Design review of an antibody Fv against a Stenotrophomonas DUF3617 domain-containing protein

Target sequence: MMKTKVIAVMAAMLLLGTVQARPNAEWNLKGASRTEGKVVLTLVSKEPELTTANRQAAEQTATRQCATWGLATAELNGEIERVCDGRSRFGKCKRWQFTMPLQCNASAP

Starting Fv: VH: EVQLLESGGGVVQPGGSLRLSCAASGFKFDYYSMNWVRQAPGRGLEWVSAISFSGALTYYADSVKGRFTISRDNSKNTLYLQMNSLRAEDTAVYYCAKQSSLYYSKRNTGALDYWGQGTLVTVSS VL: DIVMTQSPLSLPVTPGEPASISCRSSQSLLASDGNNYLDWYLQKPGQSPQLLIYLASNRASGVPDRFSGSGSGTDFTLKISRVEAEDVGVYYCMQTLQYPRTFGQGTRLEIK

Here is the predicted structure of the unmutated complex.
């Protein structure tokens, strides 16, 4: 009898449970151009630096957008901008907006 | 000044393991895809592996799939190649290479614009 | 995988003369954006490779204008209008259209 079917079902259920719990760090699509293959994402965060998870989520989000246009994966096409989005009563920044510009790679026709 | 410095090469027996590192400086490491390229003694260049700027996407040559694992630690500006189940045909100089965006010329390319000096891996009994 | 084939494999030249290196791919490198995803690299003796040409015809920063790339689809050429002694080394083409990336076998340019 095949044991691999039971293992695969258990792994899929565990992954779905952990992935679906609380997707934080969701990037908002600020701009998109199908003709140029460009994607601009924004994220508001209480942290002054992007995490590894934030950056991977941005890459995956932009790559999904590229796929809807029949293009390949997304890469950075400029500087990641950080601006203050909220300050404390003492004037120190407590919340930041990040803007990530990405370009879809071309695909074979 | 962009610098890429490979390390971790050495002599290992067939079936052994080795981990290569590439220390990067002089550019925003976490903005760029990174590549490993190897060159067997007296032979041509062979592309080995690539990893996207965030680490979310990885790619391998068929000759190394399942044996080699590319990774990066963006907090340390370091690229890695874990090499397992090494074979004699893996003997080569291994180069770390930065992938250029070149996008400011209105094109995104896979060009490898900066290369390290290489680290030698020798697999012999 | 896309197979890249270079010719000649050995190219002896007299300084001051032109040189031409051919690279052929097993399938078209012309992408949906109208670009050909083909690079040229030079490896000088004892050195790491360096980028010469990207997207078939664009010179990388610092590359002399005596180097030019041309071609489209499956046939590509690197030309050196007047070979200098510093041009000695092995020239490689590489396709960047898809993974795995693949190199040609190399062309050794030598002074005769």

The site on this DUF3617 protein spans a helix carrying Arg55, Gln56 and Glu59, a strand and loop from Thr73 to Ile80, and another strand and loop from Leu102 to Pro109. In the starting design, heavy-chain CDR-H2 lies against the helix and strands, CDR-H1 forms salt bridges with Arg55 and Glu79, and CDR-H3 reaches Glu75, Asn77, Gln103 and Asn105. The light chain meets the target's C-terminal tail.

Residues marked heavy-chain or light-chain belong to the antibody, and all others to the target. Numbering is sequential along each chain. All structures and effects described here are computed predictions, assessed at the binding interface, and none is measured.

Trial 1. Heavy-chain Phe53 to Tyr, in CDR-H2, makes predicted binding much weaker. The phenyl ring sits among Glu59, Glu75, Leu76 and Leu102, where the helix meets the strands. An added hydroxyl may be costly to bury in this partly hydrophobic spot, but the variant cannot be placed reliably on the target, so the cause is uncertain.

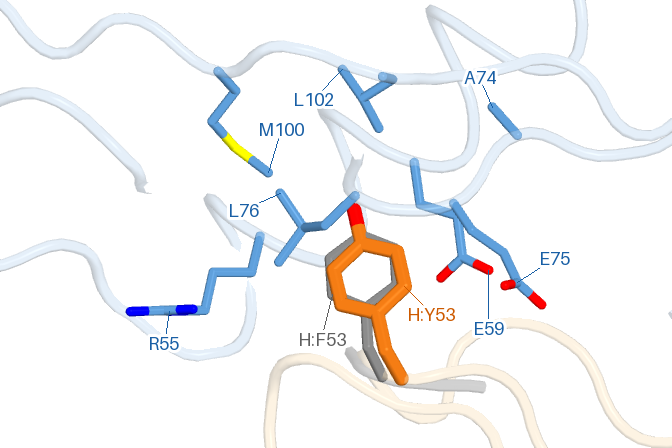
Heavy-chain Phe53 to Tyr near Glu59, Glu75, Leu76 and Leu102, with the old side chain gray, the new one orange and target residues blue. Throughout, dashed lines are the polar contacts of just the one model drawn; only those that persist from model to model count as bonds in the text.

Trial 2. Heavy-chain Ser52 to Gly, also in CDR-H2, is expected to hurt greatly. The serine hydrogen-bonds to Glu59, while the glycine variant has no dependable bound structure. Losing the hydroxyl, loosening the loop, or both could be responsible.

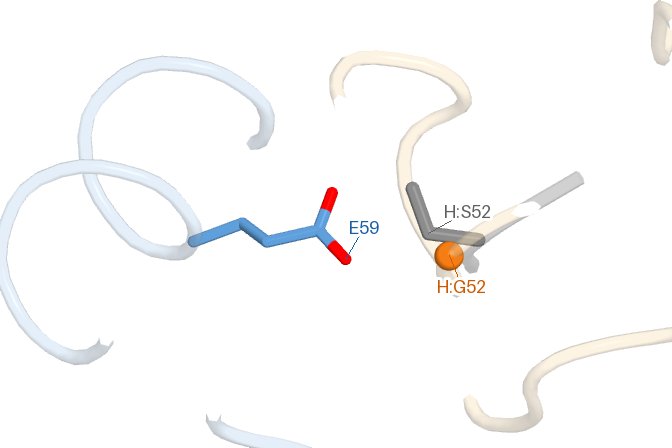
Heavy-chain Ser52 to Gly beside Glu59.

Trial 3. With heavy-chain Phe53 to Leu, predicted affinity is much lower. How this variant sits on the target is unclear. Leucine is still hydrophobic, which suggests that the fit against Leu76 and Leu102 depends on the ring's size and flat shape. The starting design remains the current lead.

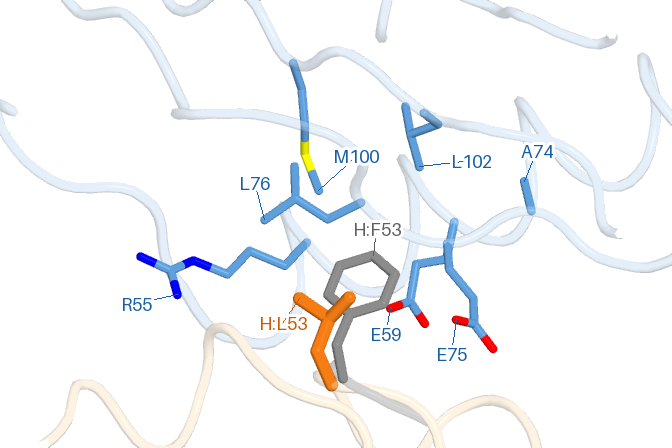
Heavy-chain Phe53 to Leu among Glu59, Glu75, Leu76 and Leu102.

Trial 4. Heavy-chain Ala56 to Leu, in CDR-H2, is expected to help. Alanine touches only Gln56, whereas leucine also reaches Glu59 and Gln60, a turn further along the helix. These polar residues have nonpolar stems, and covering more of them probably explains the gain. The replacement is carried forward.

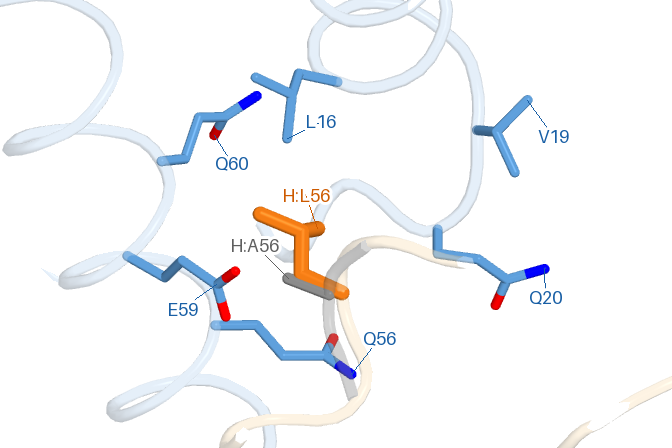
Heavy-chain Ala56 to Leu near Gln56, Glu59 and Gln60, with the earlier antibody superimposed on the new pose.

Trial 5. Heavy-chain Tyr104 to Ala, in CDR-H3, gives stronger predicted binding. In the current lead the tyrosine rests against Gly78, while alanine only grazes Asn77. The contacts do not explain the gain, although a bulky ring might sit awkwardly against this loop. The alanine is kept.

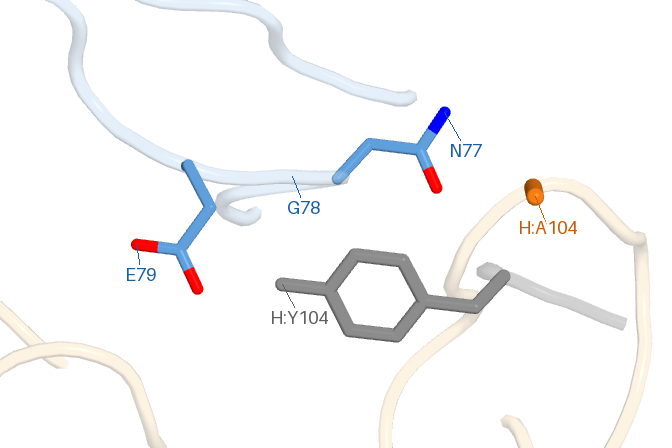
Heavy-chain Tyr104 to Ala beside Asn77, Gly78 and Glu79.

Trial 6. Light-chain Leu30 to Phe, light-chain Ser32 to Thr and light-chain Asp33 to Tyr come together in CDR-L1, and predicted affinity is higher. The leucine only brushes Pro109, and the phenylalanine makes no lasting contact. The threonine keeps one of the serine's two hydrogen bonds to the Ser107 backbone and adds packing against Leu71 and Ala106. Where the aspartate touches Ala106, the tyrosine lies across Glu36, Gly37 and Cys104 and hydrogen-bonds to Gln103 and the Cys104 backbone. Heavy-chain Asn108 also regains the Asn105 contacts seen in the starting design. The wider footprint plausibly helps, though this trial cannot apportion the credit. All three replacements enter the current lead.

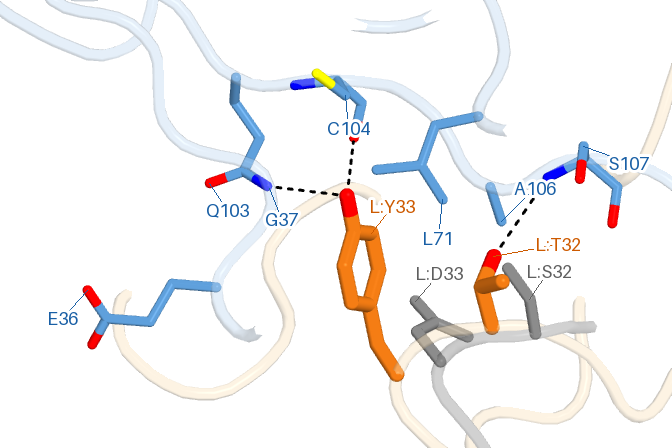
Light-chain Asp33 to Tyr and light-chain Ser32 to Thr, with Glu36, Leu71, Gln103, Cys104 and Ser107.

Trial 7. Heavy-chain Lys28 to Leu, in CDR-H1, is expected to hurt. The lysine forms a salt bridge with Glu79, and the uncharged leucine finds no stable partner. The lost charge pair is the likely cause, although heavy-chain Asn108 also loses its hold on Asn105. The lysine stays.

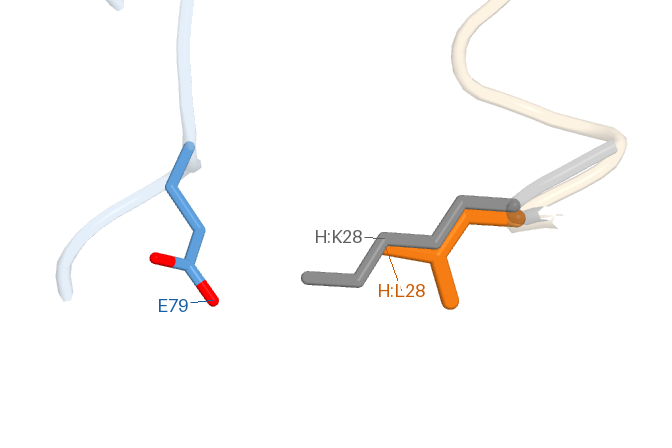
Heavy-chain Lys28 to Leu beside Glu79.

Trial 8. With light-chain Tyr33 to Gln, predicted binding is weaker. The tyrosine's packing and both hydrogen bonds give way to a glancing contact with Thr35, and light-chain Thr32 loses its contacts with Ala106 and Ser107. A flexible polar side chain apparently cannot stand in for the ring, which may also steady its neighbour. The tyrosine stays.

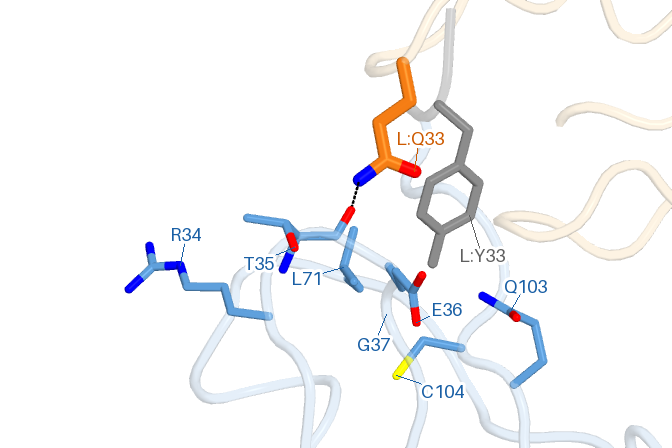
Light-chain Tyr33 to Gln near Thr35, Glu36, Gly37, Gln103 and Cys104.

Trial 9. Heavy-chain Phe53 to Val lowers predicted affinity sharply. Again no reliable bound arrangement emerges. Short, branched valine probably cannot span the space between Glu59 and Leu102 as the ring does. The current lead is unchanged.

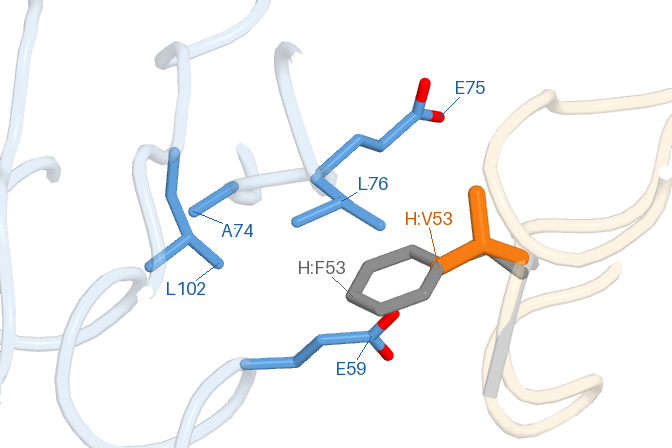
Heavy-chain Phe53 to Val among Glu59, Glu75, Leu76 and Leu102.

Trial 10. Heavy-chain Arg107 to Leu, in CDR-H3, leaves predicted binding about the same. The arginine lies against Glu36 and Gln103 and hydrogen-bonds to the Glu36 backbone, while leucine has no persistent contact. Those interactions seem to add little overall, perhaps because ordering and desolvating an arginine offsets them. The replacement is not kept.

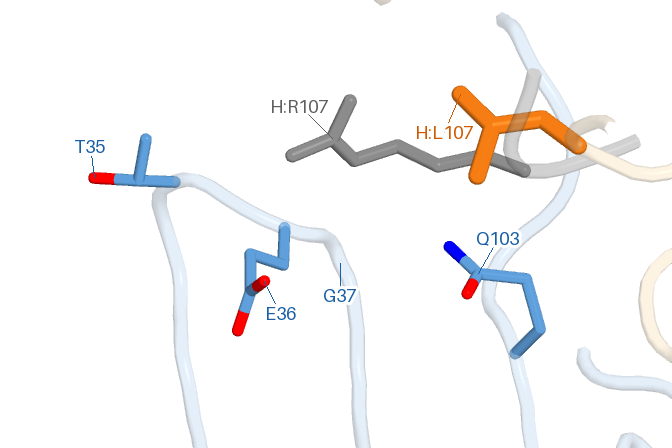
Heavy-chain Arg107 to Leu near Glu36 and Gln103.

Trial 11. Heavy-chain Asp30 to Gly, heavy-chain Phe53 to Tyr and heavy-chain Asn108 to Thr, one in each heavy-chain CDR, are together expected to hurt greatly. The glycine gives up the salt bridge with Arg55. The threonine trades a hydrogen bond and packing at Asn105 for faint contact with Gln103 through Asn105. Here the tyrosine touches the same four residues as the phenylalanine. Elsewhere, heavy-chain Ser33 gains a hydrogen bond to Glu75 and light-chain Tyr33 loses its packing against Cys104. Trial 1 suggests the new tyrosine could do much of the damage, but the separate costs are unknown. None of the three is kept.

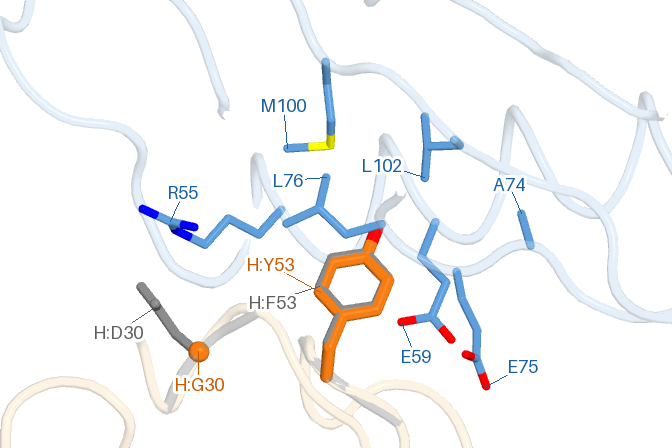
Heavy-chain Phe53 to Tyr and heavy-chain Asp30 to Gly, with Arg55, Glu59, Glu75, Leu76 and Leu102.

Trial 12. With heavy-chain Leu56 to Phe, predicted affinity is essentially unchanged. The ring covers the same three helix residues and adds Met13, while heavy-chain Leu57 loses contact with Glu59. The gain and loss may cancel, and the leucine is retained.

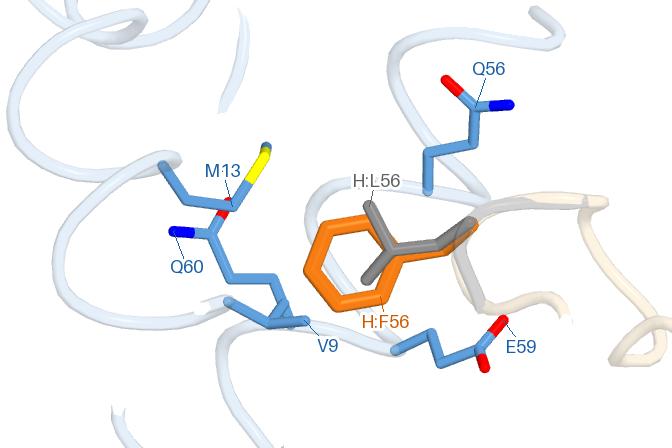
Heavy-chain Leu56 to Phe near Met13, Gln56, Glu59 and Gln60, with the earlier antibody superimposed on the new pose.

Trial 13. Heavy-chain Arg107 to Lys, heavy-chain Asn108 to Trp and light-chain Tyr33 to Thr together make predicted binding much weaker. The lysine holds none of the arginine's contacts, and the tryptophan leans on Gln103 instead of bonding to Asn105. The threonine reaches only Ala106, while light-chain Thr32 loses Leu71, Ala106 and Ser107. Removing the tyrosine probably contributes, as in trial 8, but the size of the loss cannot be assigned to one replacement. The current lead stands.

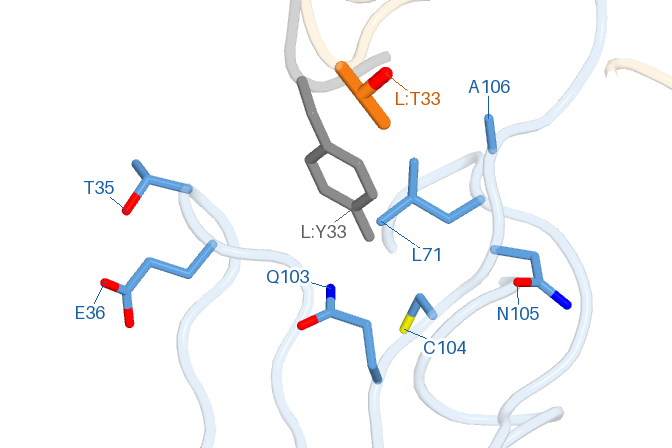
Light-chain Tyr33 to Thr near Glu36, Gln103, Cys104 and Ala106.

Trial 14. Light-chain Tyr33 to Phe is expected to make little difference. The ring still covers Glu36 and Gly37, exchanging the Cys104 packing and both hydrogen bonds for contact with Leu71 and Ala106. This suggests that the ring matters more than the hydroxyl, though the new packing may compensate. The tyrosine is retained.

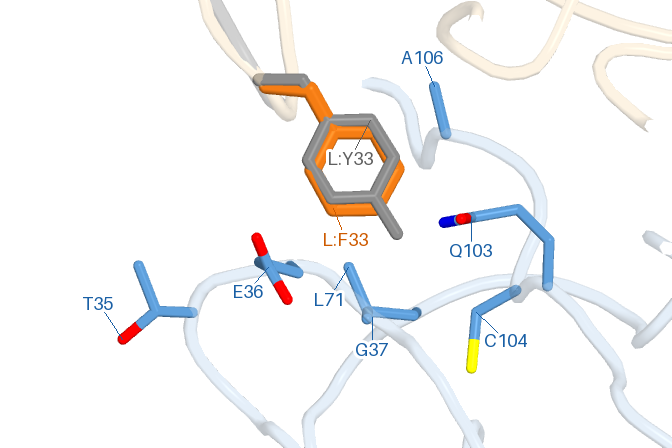
Light-chain Tyr33 to Phe near Glu36, Gly37, Leu71, Gln103, Cys104 and Ala106.

The best design overall is the one from trial 6, with much stronger predicted binding than the start and a confidently modelled interface. It carries heavy-chain Leu56 and Ala104, and light-chain Phe30, Thr32 and Tyr33.

Final Fv: VH: EVQLLESGGGVVQPGGSLRLSCAASGFKFDYYSMNWVRQAPGRGLEWVSAISFSGLLTYYADSVKGRFTISRDNSKNTLYLQMNSLRAEDTAVYYCAKQSSLYASKRNTGALDYWGQGTLVTVSS VL: DIVMTQSPLSLPVTPGEPASISCRSSQSLFATYGNNYLDWYLQKPGQSPQLLIYLASNRASGVPDRFSGSGSGTDFTLKISRVEAEDVGVYYCMQTLQYPRTFGQGTRLEIK

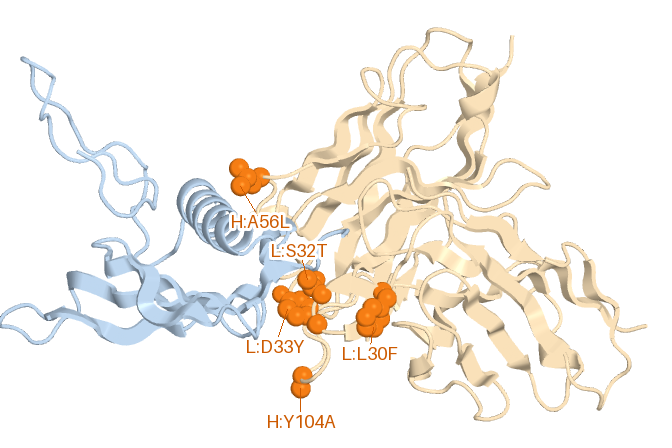
The whole final complex, with the target pale blue, the antibody pale orange and side chains that differ from the start as orange spheres.

The predictions favor a binder anchored by CDR-H2, with heavy-chain Phe53 between the helix and strands, heavy-chain Ser52 bonded to Glu59, and a sizeable hydrophobic residue, Leu or Phe, at heavy-chain position 56. They also favor a positive charge at heavy-chain position 28 facing Glu79, small Ala over Tyr at heavy-chain position 104, and an aromatic ring at light-chain position 33 over Glu36 and Gly37. Heavy-chain position 107 tolerates leucine. Heavy-chain Asp30 and Asn108 make polar contacts that seem prudent to keep, though neither is tested alone. The replacements to avoid, on these predictions, are Tyr, Leu or Val at heavy-chain position 53, Gly at heavy-chain position 52, Leu at heavy-chain position 28, and a nonaromatic polar residue at light-chain position 33.